A nanobody against Mobiluncus thioredoxin, trial by trial

The starting design is a 125-residue nanobody modelled against a strand of Mobiluncus thioredoxin and the neighbouring helix and loops.

Target sequence: MAVQVVTQENMASAMSDNDIVVLEFWASWCAPCRLFTPVYEQASIRNPDVYFGTVNTEEQKSLVSAAGIVSIPTLMIFRQSILVFREAGLLQGTQLDELLHQVRNLDMAQVSANRGVAAS

Starting binder: EVQLVESGGGLVQPGGSLTLSCAASGFNFGLRVMAWYRQAPGKKRELVAGITPVNRTIYMDSVKGRFTISRDNAKNSVYLQMNSLRAEDTAVYYCATYDGSKGGGPAFDATPDLWGQGTLVTVSS

Folding the sequences together gives this model.
Amino acid sequence: MAVQVVTQENMASAMSDNDIVVLEFWASWCAPCRLFTPVYEQASIRNPDVYFGTVNTEEQKSLVSAAGIVSIPTLMIFRQSILVFREAGLLQGTQLDELLHQVRNLDMAQVSANRGVAAS
Amino acid sequence: EVQLVESGGGLVQPGGSLTLSCAASGFNFGLRVMAWYRQAPGKKRELVAGITPVNRTIYMDSVKGRFTISRDNAKNSVYLQMNSLRAEDTAVYYCATYDGSKGGGPAFDATPDLWGQGTLVTVSS
């Protein structure tokens, strides 16, 4: 699946229609974000089962606020609409591949059961 | 059951070293930000060090160069190597992690939502 632009209008369907969603938060003035672009695109090619989205932080301020984004680039990974990974800064393609390997191997029954415990 | 269990605390002389360990169970350790906090008598609990799933680290200024945080995802464990210990490092040290649904770690101003029981480190002659 090609990299998709994510907006306030399509976020809900992106999450509901896909098992694994990766979001990159970026802006045009962000030089590290430009360095990440080819890495992100290549990762989408290697992982056709995964939804790869980008969120333009200058255009999607409500999404940025709701996600608590304070620096860019920031990467978020969701499995079954549950946030399972978040980090600011550039990632290498090998790091992203390893993260996705871990995400695919999550015990989602355990993850869902533990959300309340982790929040307390 | 979700648990964090610390070990390795004790009494040590100034200039000495200790290694703290934290064993995690019941959650997806490899995708969680892990941290060490400490609380000295009469002080607020404070962040000592944090480590992300991709081994990026943060340290409070007073421990930089003396303390090293590390993780072993295969063992679901996080460690704090403490060198050149000072009396001011005396505290209860807590292993902690952050709710994945709220994003991770001190880089995002998150507050830990799971804590270990703590392990006491006393630096005294």
């Amino acid at each position: 699946m090609a990299v998709q632009v994510v907006t306030q209008e399509n976020m809900a369907s992106a999450m509901s229609d896909n098992d694994i969603v990766v979001l990159e938060f970026w802006a045009s003035w962000c030089a590290p974000c430009r360095l990440f672009t080819p890495v992100y695109e290549q990762a989408s090619i290697r992982n056709p089962d995964v939804y790869f989205g980008t969120v333009n932080t200058e255009e999607q301020k409500s999404l940025v606020s709701a996600a608590g984004i304070v620096s860019i680039p920031t990467l978020m990974i969701f499995r079954q609409s549950i946030l399972v990974f978040r980090e600011a800064g550039l990632l290498q393609g090998t790091q992203l591949d390893e993260l996705l390997h871990q995400v695919r191997n999550l015990d989602m029954a355990q993850v869902s059961a533990n959300r309340g415990v982790a929040a307390s | 059951e979700v648990q964090l269990v610390e070990s390795g605390g004790g009494l040590v002389q100034p200039g000495g070293s200790l290694t703290l360990s934290c064993a995690a169970s019941g959650f997806n350790f490899g995708l969680r930000v892990m941290a060490w906090y400490r609380q000295a008598p009469g002080k607020k609990r404070e962040l000592v060090a944090g480590i992300t799933p991709v081994n990026r680290t943060i340290y409070m200024d007073s421990v930089k160069g003396r303390f090293t945080i590390s993780r072993d995802n295969a063992k679901n464990s996080v460690y704090l190597q403490m060198n050149s210990l000072r009396a001011e490092d005396t505290a209860v040290y807590y292993c902690a992690t952050y709710d994945g649904s709220k994003g991770g770690g001190p880089a995002f101003d998150a507050t830990p939502d799971l804590w270990g029981q703590g392990t006491l480190v006393t630096v005294s002659s």

Numbering runs sequentially along each chain, without an antibody scheme. In the binder's CDR1, Asn28 touches target Leu106, and Leu31 rests against target Val84, Gln102, Val103 and Leu106. In CDR2, Pro53 meets target Phe85, Val54 meets target Leu91, Gln95 and Leu99, and Thr52 and Arg56 engage target Glu87.

Nothing here is measured: the structures are predicted, and every outcome comes from comparing computed interfaces. Each trial makes replacements in the best binder so far, called the parent sequence.

Trial 1 changes phenylalanine 27 to leucine in CDR1 and threonine 52 to histidine. Phe27 grazes target Gln110 and Asn114, while Thr52 hydrogen-bonds to target Glu87. Predicted affinity stands far below that of the parent sequence. No reliable pose emerges, so there are no new contacts to show which replacement is responsible.

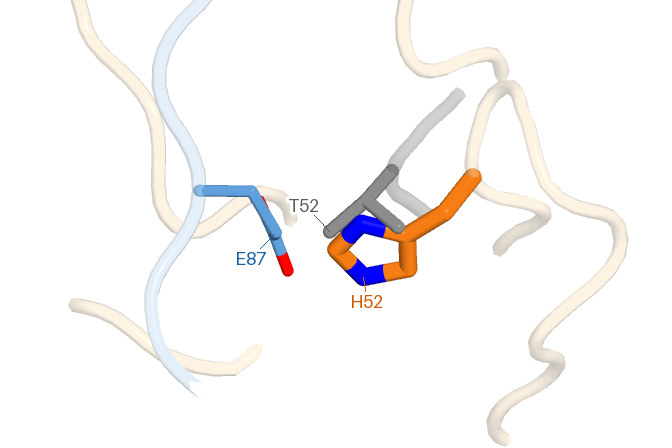
Threonine 52 to histidine beside target Glu87, with the old side chain gray, the new one orange and target residues blue. Here and below, any dashes link polar atoms that lie close in one sampled model; the description keeps to bonds found in a majority of the models.

Trial 2 changes valine 54 to leucine and, in CDR3, proline 106 to arginine. Val54 touches target Leu91, Gln95 and Leu99, whereas Pro106 has no regular partner. The predicted binding call is a gain, and both replacements are kept. Leu54 retains those contacts, reaches target Phe85 and Glu87, and hydrogen-bonds to the latter through its backbone. Since Arg106 makes no lasting contact, the longer leucine filling this largely hydrophobic patch is the likelier cause.

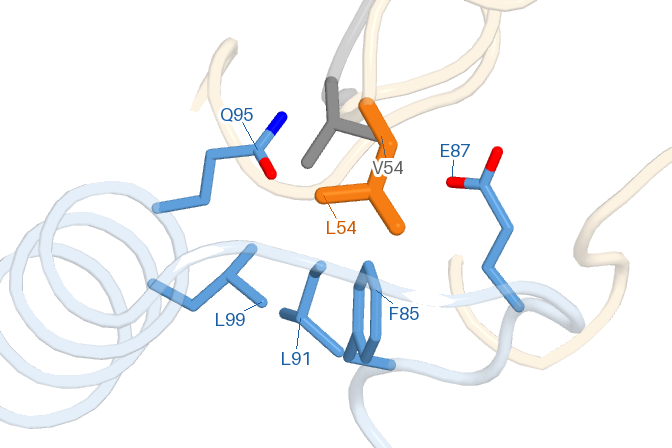
Valine 54 to leucine among target Phe85, Glu87, Leu91, Gln95 and Leu99.

Trial 3 changes leucine 54 to serine, arginine 56 to tryptophan, serine 101 to tryptophan and arginine 106 to glutamine. Leu54 fills that patch, and Arg56 forms a salt bridge with target Glu87 and hydrogen bonds to the target backbone at Ala88 and Leu90. In CDR3, Ser101 touches target Leu83 and Arg106 is free. The modelled binder badly underperforms the parent sequence. It cannot be placed with confidence, plausibly because hydrophobic packing and a charge pair are removed together.

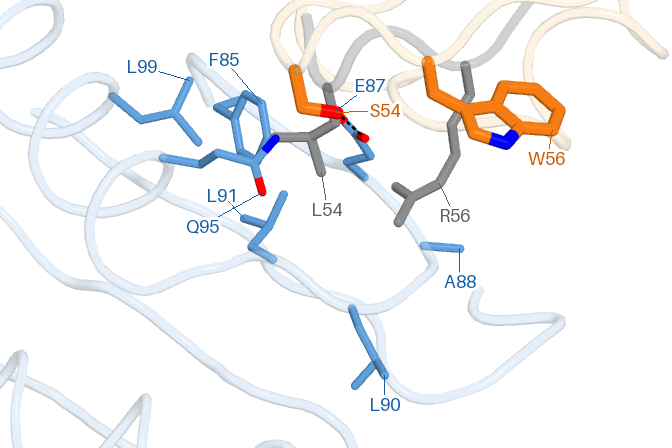
Leucine 54 to serine and arginine 56 to tryptophan, with target Phe85, Glu87, Leu91 and Leu99.

Trial 4 changes threonine 52 to histidine, arginine 56 to lysine and glycine 100 to methionine. The first two hold target Glu87, while Gly100 in CDR3 brushes target Val84, Phe85, Arg86 and Arg115. The computed call: far worse. The pose shifts, and although His52 still bonds to target Glu87 and Met100 packs against the strand and bonds to its backbone, Lys56 has no stable contact. Binder Pro53 and Leu54 also leave target Phe85. Lysine keeps the charge, so arginine's branched hydrogen-bonding head may be what is missing.

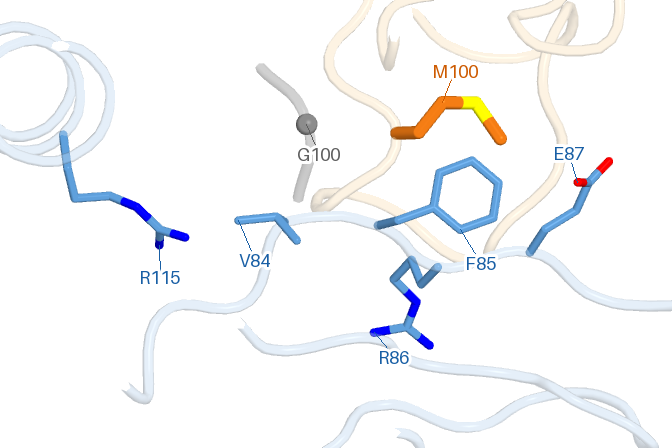
Glycine 100 to methionine near target Val84, Phe85, Arg86, Glu87 and Arg115.

Trial 5 changes leucine 54 to asparagine and serine 101 to glutamate, at residues touching the target's Phe85 patch and Leu83 respectively. The change is predicted to hurt binding severely. No dependable pose results. Asparagine is about leucine's size but polar, which probably suits the patch poorly, though the glutamate may contribute.

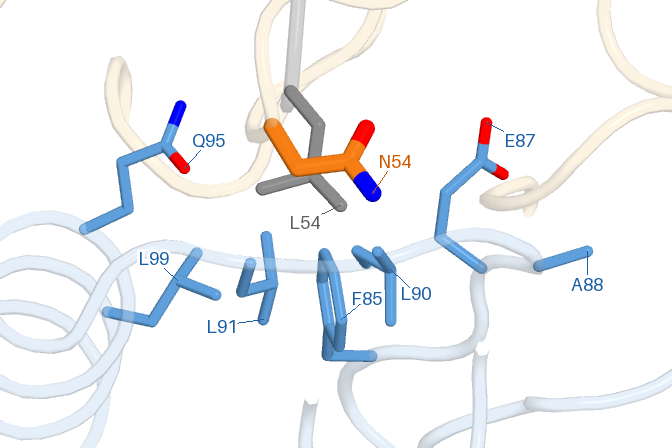
Leucine 54 to asparagine, with target Phe85, Glu87, Leu91 and Leu99.

Trial 6 changes leucine 31 to tyrosine and arginine 56 to lysine. Leu31 sits among target Val84, Phe85, Leu99, Gln102, Val103 and Leu106, and Arg56 pairs with target Glu87. In silico, affinity declines sharply relative to the parent sequence. The pose is uncertain. Tyrosine may be too large for the space between strand and helix, and lysine may again fail to stand in for arginine.

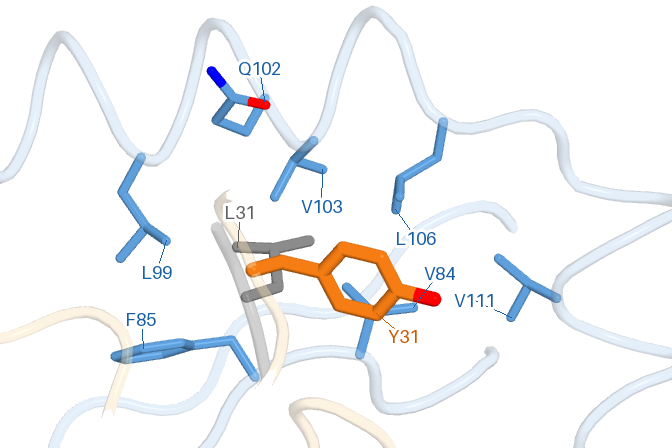
Leucine 31 to tyrosine, with target Val84, Phe85, Gln102, Val103 and Leu106.

Trial 7 changes proline 53 to valine and, in CDR3, alanine 110 to glutamine. Pro53 lies against target Phe85, and Ala110 has no consistent contact. Predicted affinity stands above that of the parent sequence, so both carry forward. Val53 still meets target Phe85, and binder Gln110 remains free. Elsewhere, binder Gly100 gains a backbone hydrogen bond with target Arg86 and binder Ser101 reaches target Val84, while binder Leu31 and Leu54 give up some packing. Removing proline's constraint may let the loops settle along the strand.

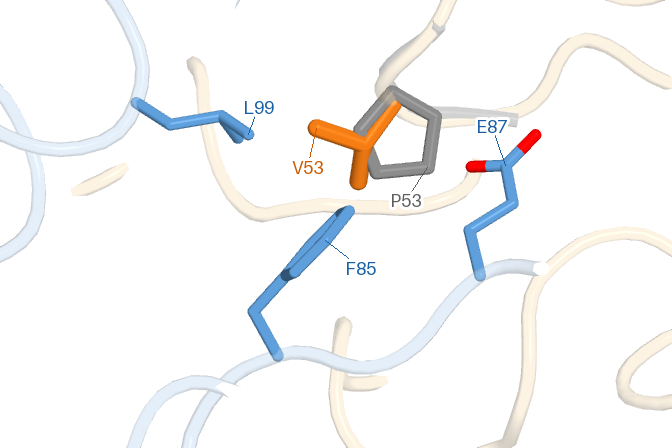
Proline 53 to valine beside target Phe85, Glu87 and Leu99.

Trial 8 changes leucine 31 to isoleucine, leucine 54 to tyrosine, arginine 56 to phenylalanine and serine 101 to phenylalanine. Both leucines touch target Phe85, and Arg56 holds target Glu87. Binder Ser101 touches target Leu83 and Val84 and hydrogen-bonds to target Arg115. The predicted binding call is a large loss. There is no trustworthy pose, perhaps because the new rings crowd the interface while the salt bridge disappears.

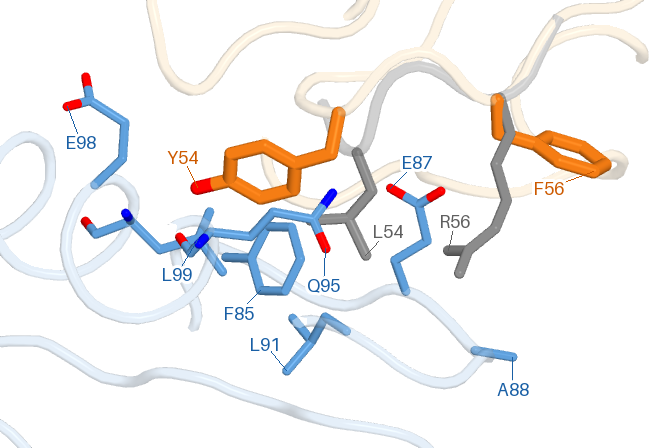
Leucine 54 to tyrosine and arginine 56 to phenylalanine, overlaid on the earlier pose near target Phe85, Glu87, Leu91 and Leu99.

Trial 9 changes arginine 32 to glutamine, leucine 54 to valine, serine 101 to valine and arginine 106 to asparagine. Arg32 in CDR1 is free, Leu54 and Ser101 sit as just described, and Arg106 grazes target Val70. The modelled binder falls far short of the parent sequence. Val54 keeps target Phe85 and Leu91 and bonds through its backbone to target Gln95, but loses target Glu87 and Leu99. Binder Val101 touches more of the strand, yet Gly100 loses its bond to target Arg86. The extra packing apparently cannot repay these losses.

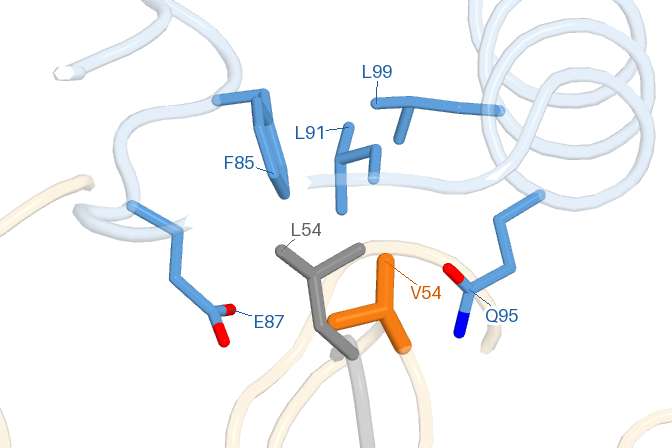
Leucine 54 to valine among target Phe85, Glu87, Leu91, Gln95 and Leu99.

Trial 10 changes phenylalanine 27 to tyrosine and leucine 54 to aspartate. Phe27 skims target Asp107 and Gln110, while Leu54 contacts target Phe85, Glu87, Leu91 and Leu99. The computed call: far worse. The binder finds no convincing placement. Aspartate would put a negative charge in a greasy site beside target Glu87, making it the likelier cause.

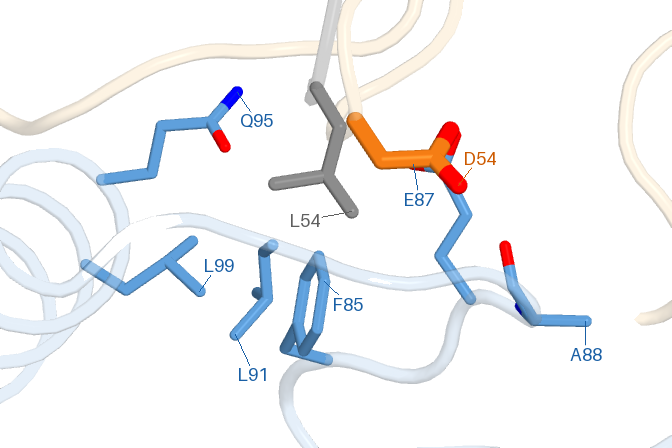
Leucine 54 to aspartate, overlaid on the earlier pose near target Phe85, Glu87, Leu91 and Leu99.

Trial 11 changes asparagine 28 to threonine, isoleucine 58 to valine in CDR2 and aspartate 109 to threonine in CDR3. Only Asn28 has a regular partner, target Leu106. The change is predicted to be about neutral for binding, and the parent sequence stays. Thr28 keeps that contact and the others remain unengaged, which fits the result.

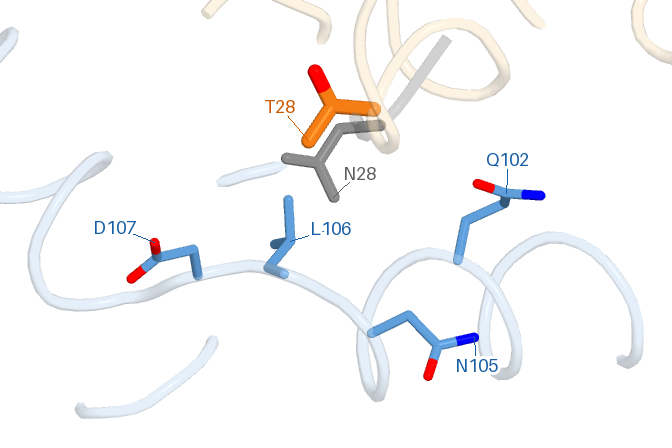
Asparagine 28 to threonine near target Gln102, Asn105, Leu106 and Asp107.

Trial 12 changes asparagine 28 to valine, serine 101 to phenylalanine and glycine 104 to aspartate. Asn28 touches target Leu106, Ser101 meets target Leu83, Val84 and Arg115, and Gly104 in CDR3 bonds backbone to backbone with target Arg86. In silico, affinity drops steeply from the parent sequence. Val28 keeps its contact, Phe101 retains only target Val84, and Asp104 lies against target Glu87. The backbone bonds to target Arg86 vanish, as does the salt bridge from binder Asp99 to target Arg115. This stretch of CDR3 probably needs small residues to hug the strand.

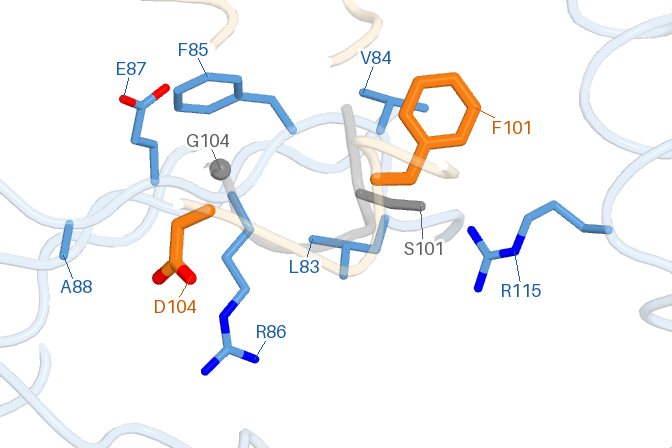
Serine 101 to phenylalanine and glycine 104 to aspartate, with target Leu83 through Ala88 and Arg115.

Trial 13 changes asparagine 28 to histidine, leucine 54 to glutamate, glycine 100 to arginine and glycine 104 to leucine. Asn28 touches target Leu106, Leu54 occupies the hydrophobic patch, and both glycines bond to target Arg86. Predicted affinity stands far below that of the parent sequence. With no credible pose to inspect, a buried charge and the lost glycines are both possible explanations.

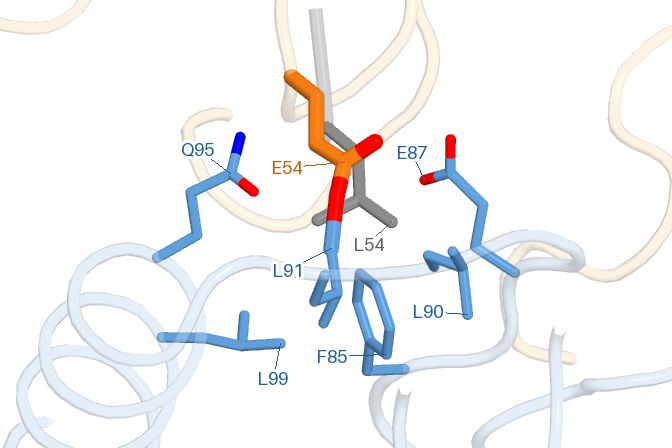
Leucine 54 to glutamate, with target Phe85, Glu87, Leu91 and Leu99.

Trial 14 changes leucine 31 to isoleucine and leucine 54 to methionine. Leu31 touches target Phe85, Gln102, Val103 and Leu106, and binder Leu54 fills the adjoining patch. The predicted binding call is essentially no change, and neither is kept. Ile31 meets target Val84, Phe85, Leu99 and Leu106, while Met54 meets target Phe85, Glu87, Gly89 and Leu91. Binder Val53 gains a backbone bond to target Glu87 as binder Arg56 loses target Gly89 and Leu90. Both sites seem to accept similarly sized hydrophobic side chains.

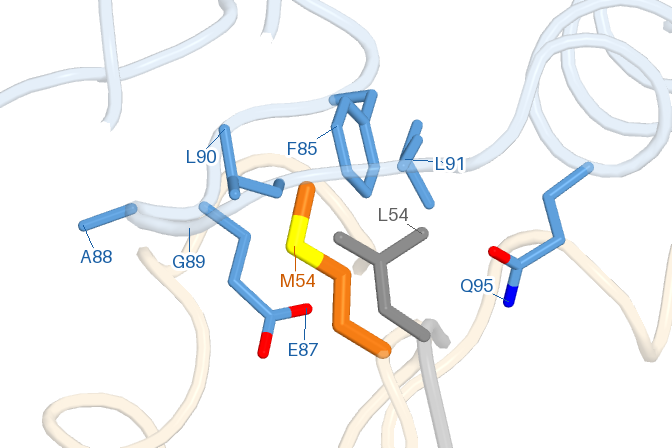
Leucine 54 to methionine, with target Phe85, Glu87, Gly89 and Leu91.

Trial 15 changes asparagine 28 to threonine, valine 33 to isoleucine in CDR1 and glycine 105 to leucine in CDR3. Asn28 touches target Leu106, and the others have no stable partner. The modelled binder outperforms the parent sequence and takes its place. Thr28 adds target Gln102, and binder Arg106 bonds to the backbone of target Gly68, despite nearing the like charge of target Arg86. Ile33 and Leu105 stay unengaged. Since Thr28 was part of a neutral trial earlier, they may help indirectly by shaping the binder's loops.

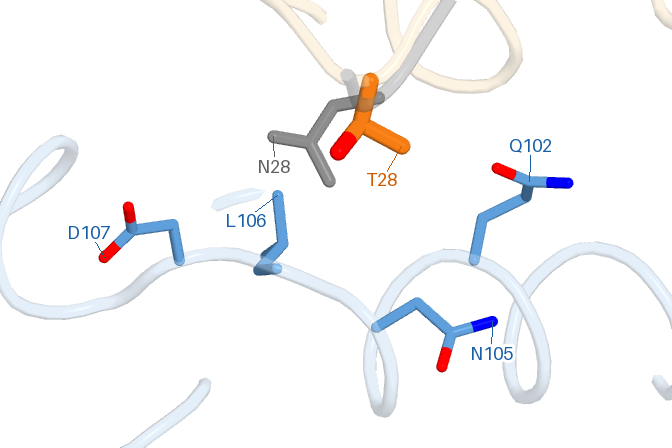
Asparagine 28 to threonine beside target Gln102, Asn105, Leu106 and Asp107.

Trial 16 changes threonine 28 to asparagine, asparagine 55 to glycine, isoleucine 58 to valine and lysine 102 to arginine. Thr28 touches target Gln102 and Leu106, the CDR2 residues Asn55 and Ile58 are free, and Lys102 in CDR3 grazes target Arg86. The computed call: better, and all four carry forward. Asn28 keeps the packing and hydrogen-bonds to the side chain and backbone of target Gln102. The binder backbone also gains bonds from Gly26 to target Gln110 and from Leu54 to target Gln95. These may explain the gain, though the other replacements, which lack lasting contacts, could be what permits them.

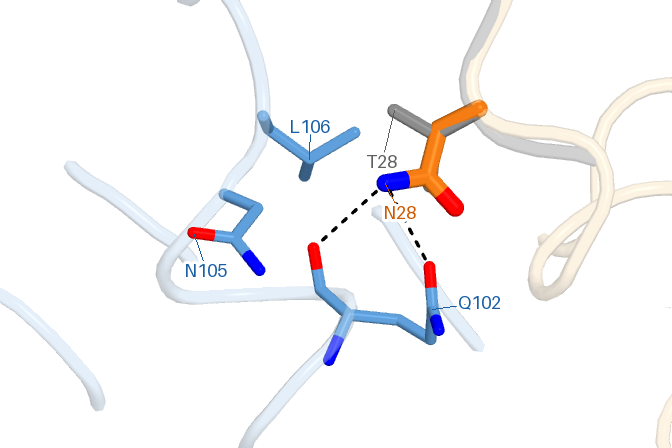
Threonine 28 to asparagine beside target Gln102, Asn105 and Leu106.

Trial 17 changes glycine 30 to arginine in CDR1 and aspartate 99 to tyrosine in CDR3. Gly30 brushes target Gln102, and Asp99 pairs with target Arg115. The change is predicted to hurt binding greatly. Arg30 pairs with target Glu98 and presses on target Gln102, while Tyr99 trades the salt bridge for contact with target Asn114 and Ala118. Binder Asn28 loses part of its hold on target Gln102, and binder Leu31 leaves target Phe85. Both the lost charge pair and a disturbed CDR1 could contribute.

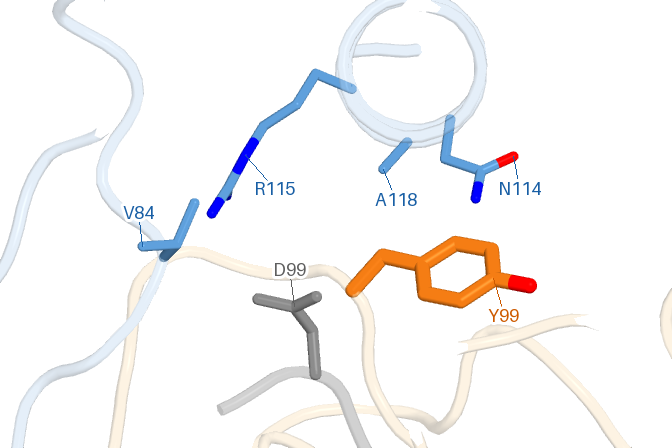
Aspartate 99 to tyrosine near target Val84, Asn114, Arg115 and Ala118.

The best design overall comes from trial 16 and is predicted to bind far better than the start. It differs by Ile33, Val53, Leu54, Gly55, Val58, Arg102, Leu105, Arg106 and Gln110.

Final binder: EVQLVESGGGLVQPGGSLTLSCAASGFNFGLRIMAWYRQAPGKKRELVAGITVLGRTVYMDSVKGRFTISRDNAKNSVYLQMNSLRAEDTAVYYCATYDGSRGGLRAFDQTPDLWGQGTLVTVSS

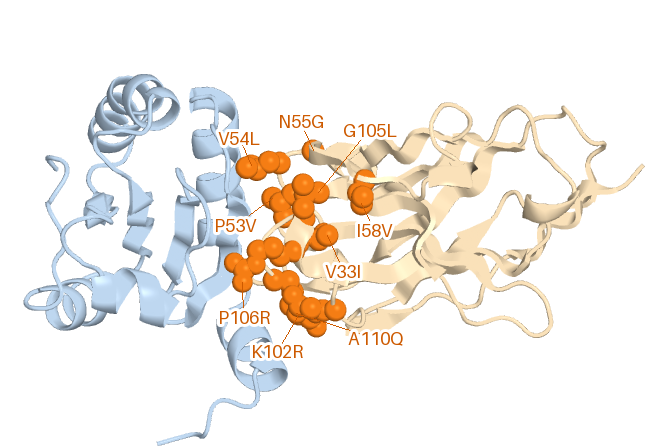
The final complex, with the target pale blue, the binder pale orange and side chains that differ from the start as orange spheres.

For this target, the predictions favor medium-sized hydrophobic side chains at binder positions 31 and 54, with Val53 alongside, covering target Phe85 and the adjacent helix. Leucines serve well, and isoleucine at 31 with methionine at 54 does about equally. Around that core, they favor binder Thr52 and Arg56 on target Glu87, binder Asn28 on target Gln102, and binder Asp99 and Ser101 on target Arg115, with glycines at binder positions 100 and 104 bonding to the backbone of target Arg86.

On the binder, they disfavor polar, charged or aromatic residues at 54, giving up Arg56 even for lysine, and added bulk at 100, 101 or 104. Because the replacements came in groups, these preferences are inferred from recurring patterns.